A tryptophan in a surface loop, next to strands carrying leucine, isoleucine and lysine side chains, marked the binding site on an ImmA/IrrE family metallo-endopeptidase from Schleiferilactobacillus harbinensis. The binder was a nanobody of 116 residues.

The target sequence, possibly a single domain of the protein, was: MNSDLLDYLLGVAWDNGIGYKLTPMDDDHWLPVYLPTHNLIIINTNWYISQQIPLQLAHEIGHALNGDSEYEYQACFSASSKVENEATRRGLELIIPHVYENIEPCDANYQHFMEALAIPSHYTSMVVGIIDNFFIEREN

The starting nanobody was: QVQLVESGGGLVQPRGSLRLSCAASGFTSSVLLYSWYRQAPGKEREMVSTIIVPDGLTNYSDSVKGRFTISRDNAKNTVYLHMNSLKPEDTAVYYCNALLNGDQPWGQGTQVTVSS

All structures and changes in binding described here were predicted, and none was measured. Residues are numbered sequentially along each chain, not by an antibody scheme.

At the start, the binder's CDR1 rested Leu32 against target Met25, Trp30 and Ile42. CDR2 lay by target Lys21, Thr37 and His38, while Asn101 of CDR3 met the loop carrying Trp30. Each step altered the baseline, the best design up to that point, and was judged against it.

The first step, L57E, replaced a CDR2 leucine that only grazed target Leu40. The predicted outcome for binding was a gain. Glu57 formed a salt bridge with target Lys21, so an underused hydrophobic side chain had apparently given way to a useful charge. This variant became the baseline.

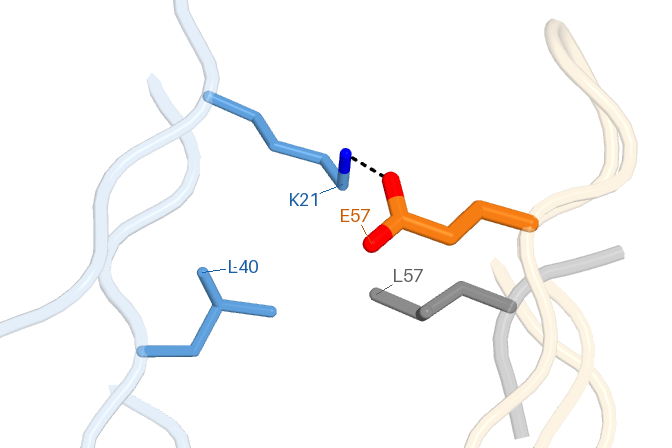
L57E beside target Lys21 and Leu40, with the old side chain in gray, the new one in orange and target residues in blue. Only one of the repeated predictions is pictured each time, with dashes for its possible hydrogen bonds; some don't hold up in repeat predictions, and the text doesn't count them.

P54D changed a proline in the same loop that lightly touched target Thr23. Its computed effect on binding was a reduction. Asp54 paired with target Lys21, but Glu57 lost its own bridge, and new packing of binder Asn59 on target Thr37 did not compensate. The acids probably competed for one lysine, and the proline was kept.

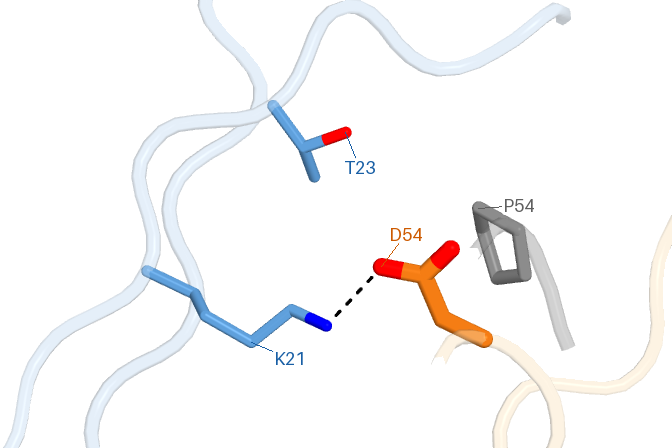
P54D with target Lys21 and Thr23.

S30N/V31L/N59D came next. In CDR1, Ser30 had hydrogen-bonded to target Asp26 and Val31 had brushed target Trp30, while Asn59 of CDR2 had packed on target His38. Together the substitutions severely compromised the predicted affinity. No reliable bound arrangement emerged, and the damage could not be assigned to any one of them.

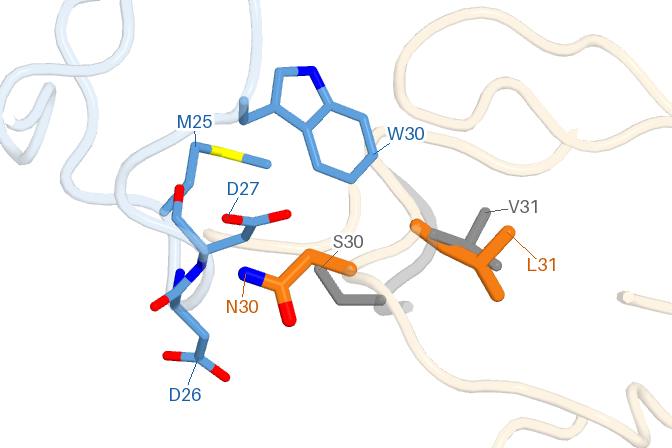
S30N and V31L near target Met25, Asp26, Asp27 and Trp30.

Q104S shortened a CDR3 glutamine that just reached target Tyr71. The modelled complex was about as stable as before. Ser104 made no lasting contact, suggesting that the glutamine had contributed little. The baseline stayed unchanged.

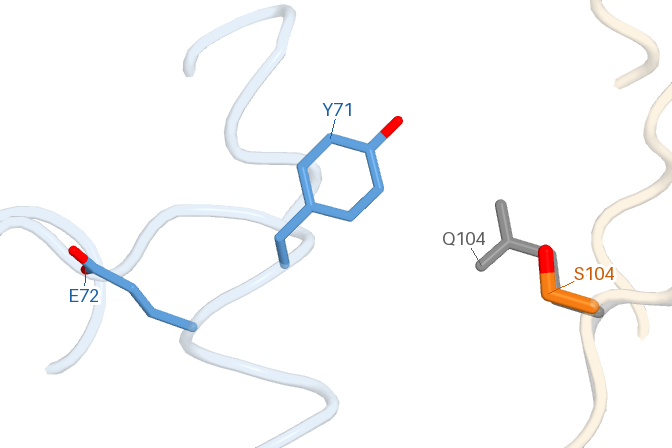
Q104S with target Tyr71 and Glu72.

D55Y put an aromatic ring in place of a CDR2 aspartate that formed a salt bridge with target Lys21. The variant was predicted to bind more tightly. Tyr55 packed against the lysine, whose long hydrocarbon stem can support a ring. Binder Arg45, Thr50 and Gln104 gained packing on target Tyr71, Thr37 and Gln74, respectively, while Glu57 lost its bridge and Thr50 and Asn59 lost packing on target His38. The benefit may therefore have come from both the ring and a wider resettling of the interface. Tyr55 was carried forward.

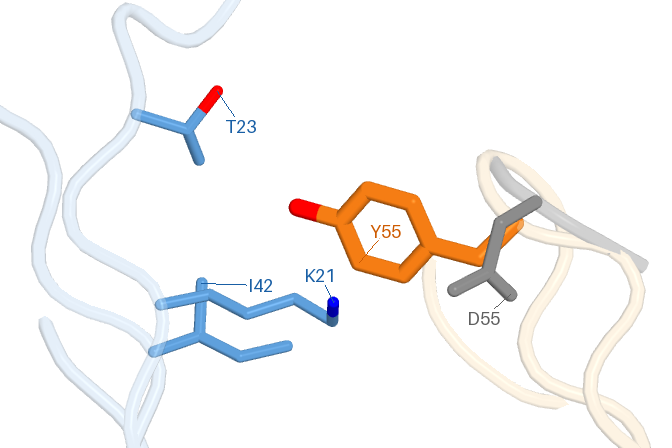
D55Y near target Lys21, Thr23 and Ile42, with the old binder laid onto the new pose.

T50S/I52V/N101Y altered two loops. In CDR2, Thr50 had packed on target Thr37 and hydrogen-bonded to His38, and Ile52 had rested on target Leu35 and His38. Asn101 of CDR3 had hydrogen-bonded to the backbone of target His29 and Leu31 and packed on Trp30. The computed outcome was a heavy loss, with no dependable pose. Trimming two side chains while enlarging a third plausibly spoiled the fit, although their effects were not separated.

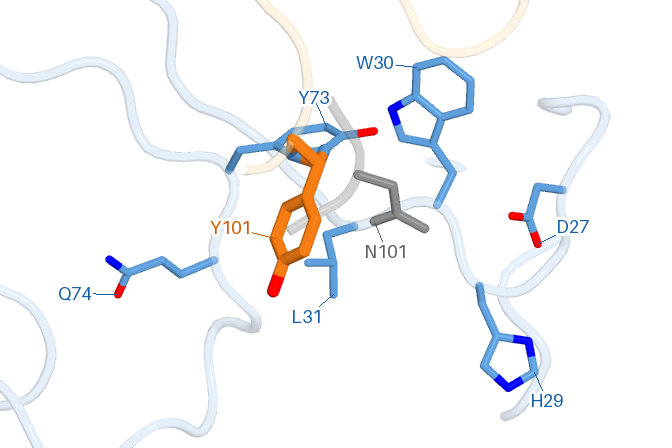
N101Y among target Asp27, His29, Trp30, Leu31, Tyr73 and Gln74.

L100F enlarged a CDR3 leucine at the edge of target Trp30. The effect on predicted binding was a reduction. Phe100 still only skimmed the tryptophan, while binder Ser30 lost a hydrogen bond to it and binder Arg45 left target Tyr71. The extra bulk seemed to disturb other contacts without adding any, and leucine stayed.

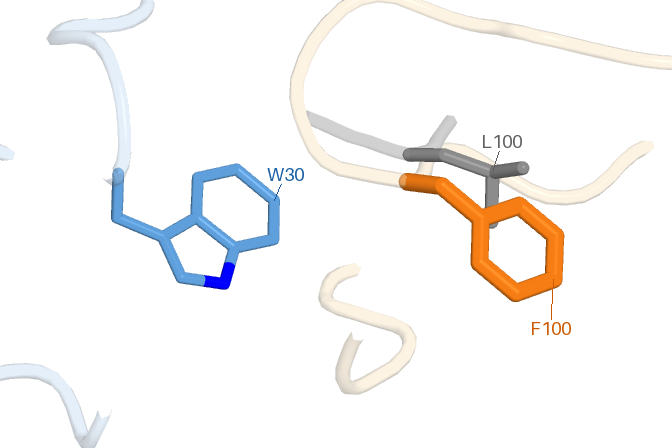
L100F beside target Trp30.

P54M/G56D/Q104S changed two CDR2 residues that had no persistent target contact, along with Gln104, which now packed on target Gln74. The expected affinity improved. Met54 lightly touched target Thr23, Asp56 made no stable contact, and Ser104 only grazed target Gln74, so the contacts did not explain the gain. Q104S alone had been neutral, but on an earlier baseline. All three entered the new baseline without any one earning the credit.

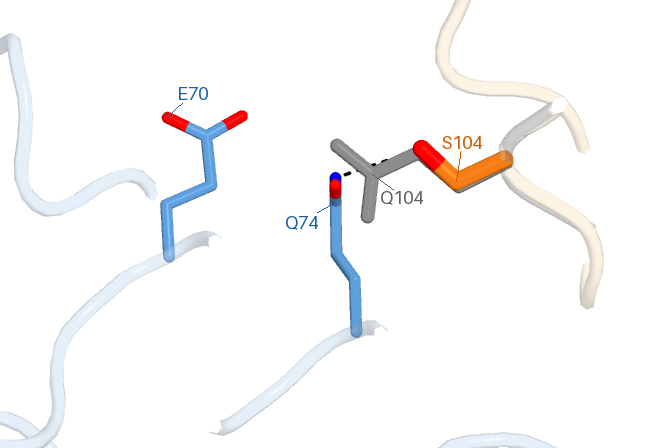
Q104S with target Glu70 and Gln74.

S30D/Y55D/S104D introduced an acid into each CDR. Ser30 had hydrogen-bonded to target Trp30, Tyr55 had packed on target Lys21, and Ser104 had brushed target Gln74. The complex was predicted to be far less stable, and no trustworthy pose was found. Added negative charge may have been unwelcome near the target's acidic residues, but the variant also gave up the ring at position 55, and the causes could not be distinguished.

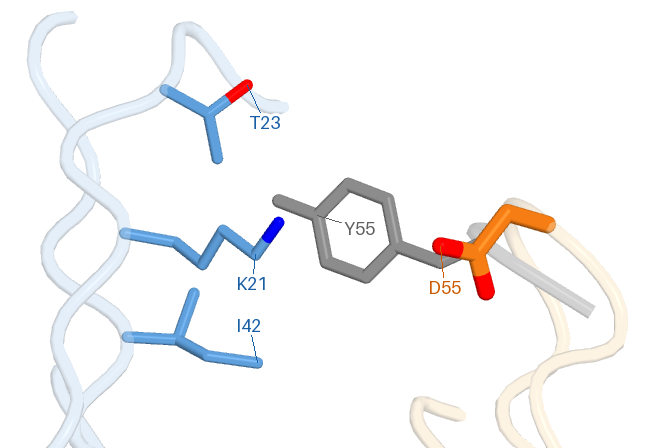
Y55D near target Lys21, Thr23 and Ile42, with the variant laid onto the earlier design's pose.

Y55F/T58Y/G102R followed. Tyr55 had lain on target Lys21, Thr58 of CDR2 had just touched target His38, and Gly102 of CDR3 had grazed target Leu31 and Phe77. The variant was expected to bind much like the baseline. Phe55 packed on target Lys21 and Ile42, Tyr58 made no lasting contact, and Arg102 packed on target Leu31. Binder Glu57 regained its bridge, while binder Leu33 left target Leu35. The tyrosine hydroxyl appeared dispensable, though offsetting effects were possible, and the set was not adopted.

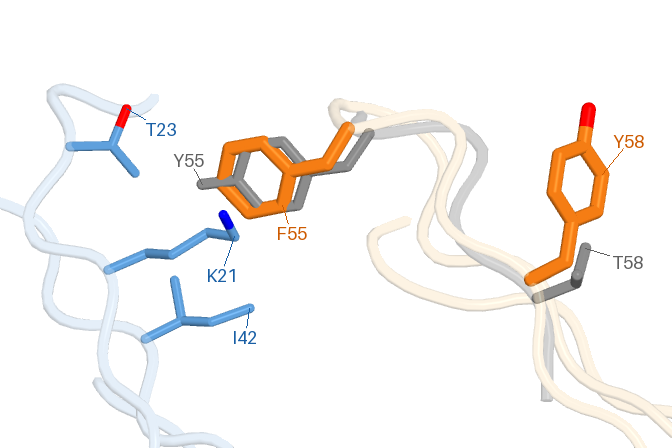
Y55F and T58Y with target Lys21, Thr23 and Ile42.

D103N removed the charge from a CDR3 aspartate in faint contact with target Phe77. The predicted outcome was a wash. Asn103 held no regular contact, consistent with a peripheral position where the charge mattered little. The aspartate remained.

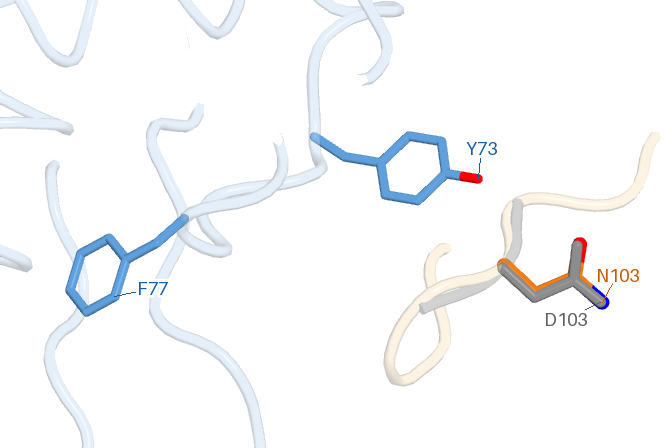
D103N near target Tyr73 and Phe77.

S35P replaced a serine at the end of CDR1 that had no sustained contact with the target. Its computed effect on binding was a large reduction. Pro35 made no steady contact either, and binder Leu33 came away from target Leu35, although the bridge from Glu57 to target Lys21 returned. Proline restricts the backbone and lacks an amide hydrogen, so it may have distorted the support for CDR1.

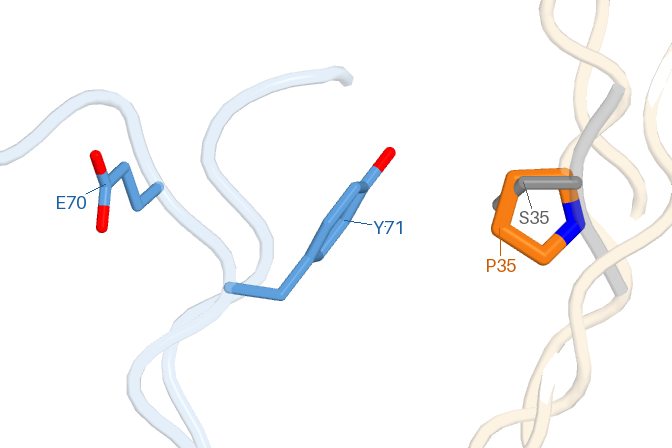
S35P with target Glu70 and Tyr71.

T50V exchanged a hydroxyl for a methyl group on the CDR2 threonine that packed on target Thr37 and hydrogen-bonded to His38. The predicted affinity was badly compromised. Val50 packed on both residues but could not form the hydrogen bond, and binder Ser30 also lost its bond to target Trp30. Because valine and threonine are nearly the same shape, the comparison pointed to the hydroxyl as the important feature.

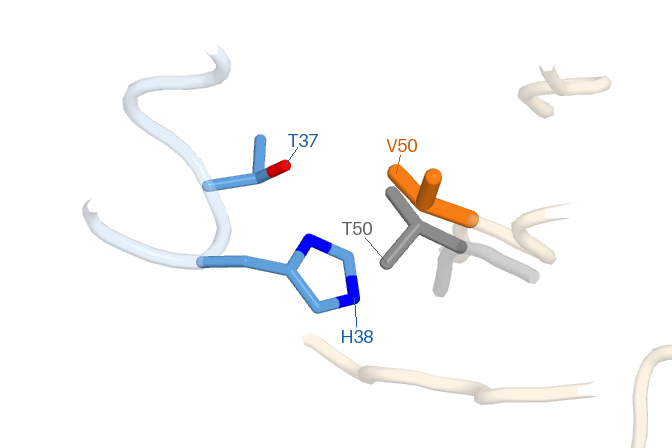
T50V against target Thr37 and His38.

S35G/N97D/G102F changed Ser35 and the CDR3 residue Asn97, neither in regular contact with the target, and Gly102, which brushed target Leu31 and Phe77. The modelled complex was much less stable and had no credible pose. Bulk at position 102 was not an obvious explanation, since arginine had been accommodated there. The other substitutions might have unsettled the nanobody itself, but none was tested alone.

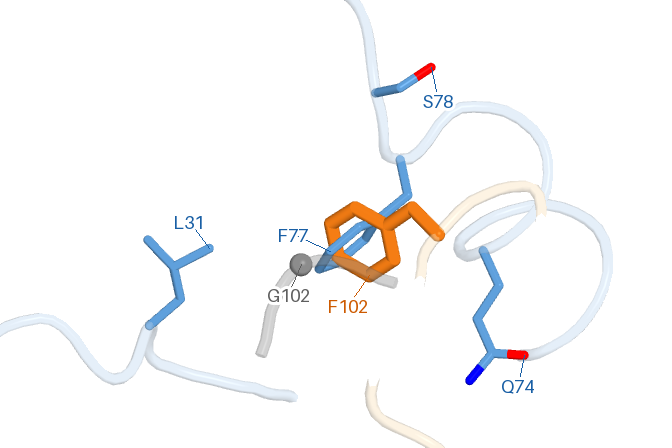
G102F near target Leu31, Gln74, Phe77 and Ser78, with the variant laid onto the earlier design's pose.

Y55H placed a smaller, more polar ring where the CDR2 tyrosine packed on target Lys21. The variant was predicted to bind far more loosely. His55 still met the lysine, but binder Ser30 lost its bond to target Trp30 and binder Thr50 its packing on target Thr37. Taken with the aspartate and phenylalanine variants, this suggested a preference for a larger, more hydrophobic ring.

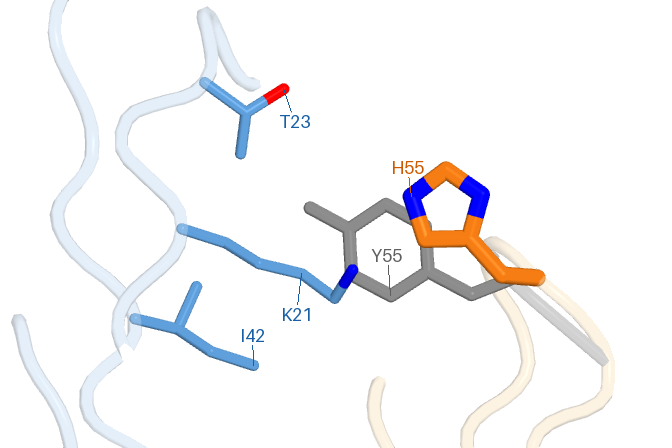
Y55H with target Lys21, Thr23 and Ile42.

L32P/S35P/G102S involved the CDR1 leucine packed on target Trp30, Val33 and Ile42, the noncontacting Ser35, and Gly102 beside target Leu31 and Phe77. The computed outcome was a severe loss, without a convincing pose. S35P had been very damaging alone and could have sufficed, so the cost of removing Leu32 remained uncertain despite its hydrophobic contacts.

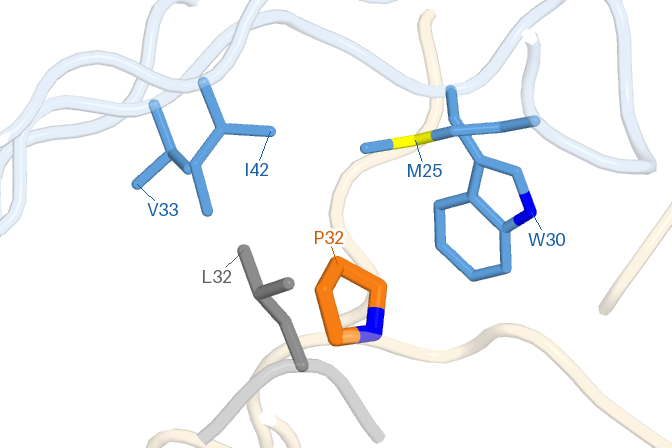
L32P among target Met25, Trp30, Val33 and Ile42.

N101W replaced only the CDR3 asparagine that bonded to the backbone of target His29 and Leu31 and packed on Trp30. The effect on predicted binding was a steep reduction, and no reliable pose remained. An asparagine amide can both donate and accept hydrogen bonds in a small space, which a bulky indole probably could not reproduce. The earlier variant containing Tyr101 fitted the same interpretation.

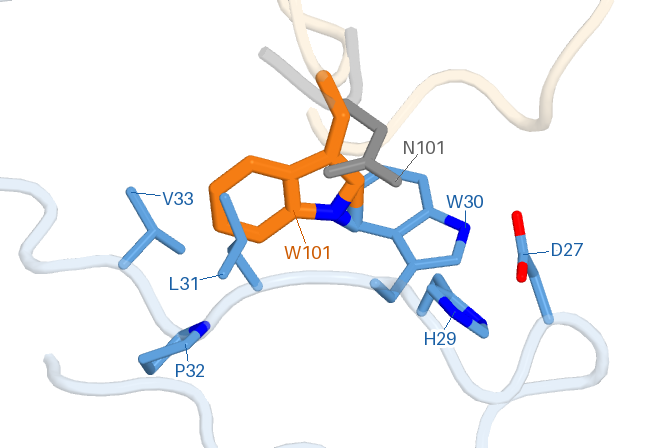
N101W by target Asp27, His29, Trp30, Leu31, Pro32 and Val33.

S35Y put a large ring at the CDR1 position where serine had no steady target contact. The expected affinity was compromised, though less than with proline. Tyr35 only grazed target Thr37 and Glu70, which did not explain the loss. Serine may simply have suited the local structure better than its replacements, and it was retained.

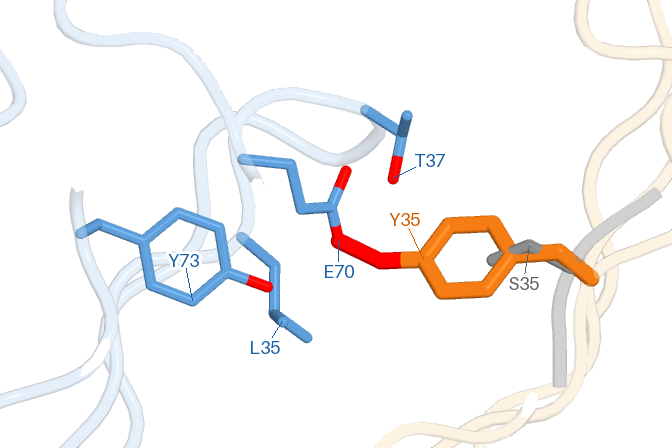
S35Y with target Leu35, Thr37, Glu70 and Tyr73.

The best design overall carried P54M/D55Y/G56D/L57E/Q104S. It was predicted to bind far better than the starting nanobody, with moderate confidence in the modelled interface.

Its sequence was: QVQLVESGGGLVQPRGSLRLSCAASGFTSSVLLYSWYRQAPGKEREMVSTIIVMYDETNYSDSVKGRFTISRDNAKNTVYLHMNSLKPEDTAVYYCNALLNGDSPWGQGTQVTVSS

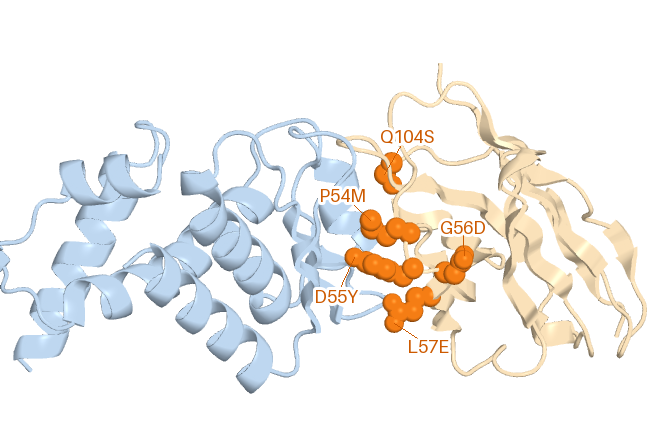
The final complex, with the target in pale blue, the binder in pale orange and side chains differing from the start as orange spheres.

The predictions favored a binder that combined hydrophobic packing with well-placed polar groups. The clearest preferences were for a compact amide at binder position 101 against the backbone of target His29 and Leu31, a threonine hydroxyl at 50 for target His38, and tyrosine, or possibly phenylalanine, at 55 against target Lys21. Glutamate at 57 helped when introduced, although its salt bridge did not persist.

Other contacts were supported mainly by the modelled structure. Binder Leu32, Leu33 and Ile52 covered the hydrophobic surface of target Trp30, Val33, Leu35 and Ile42. Binder Ser30 hydrogen-bonded to target Trp30 and Asn59 to the backbone of target Thr37, while framework Met47 and Trp106 packed on target Thr37 and Tyr71. The predictions argued against crowding acids around target Lys21, putting large rings at binder positions 100 or 101, using histidine at 55 or valine at 50, and replacing Ser35, even though that serine made no steady contact with the target.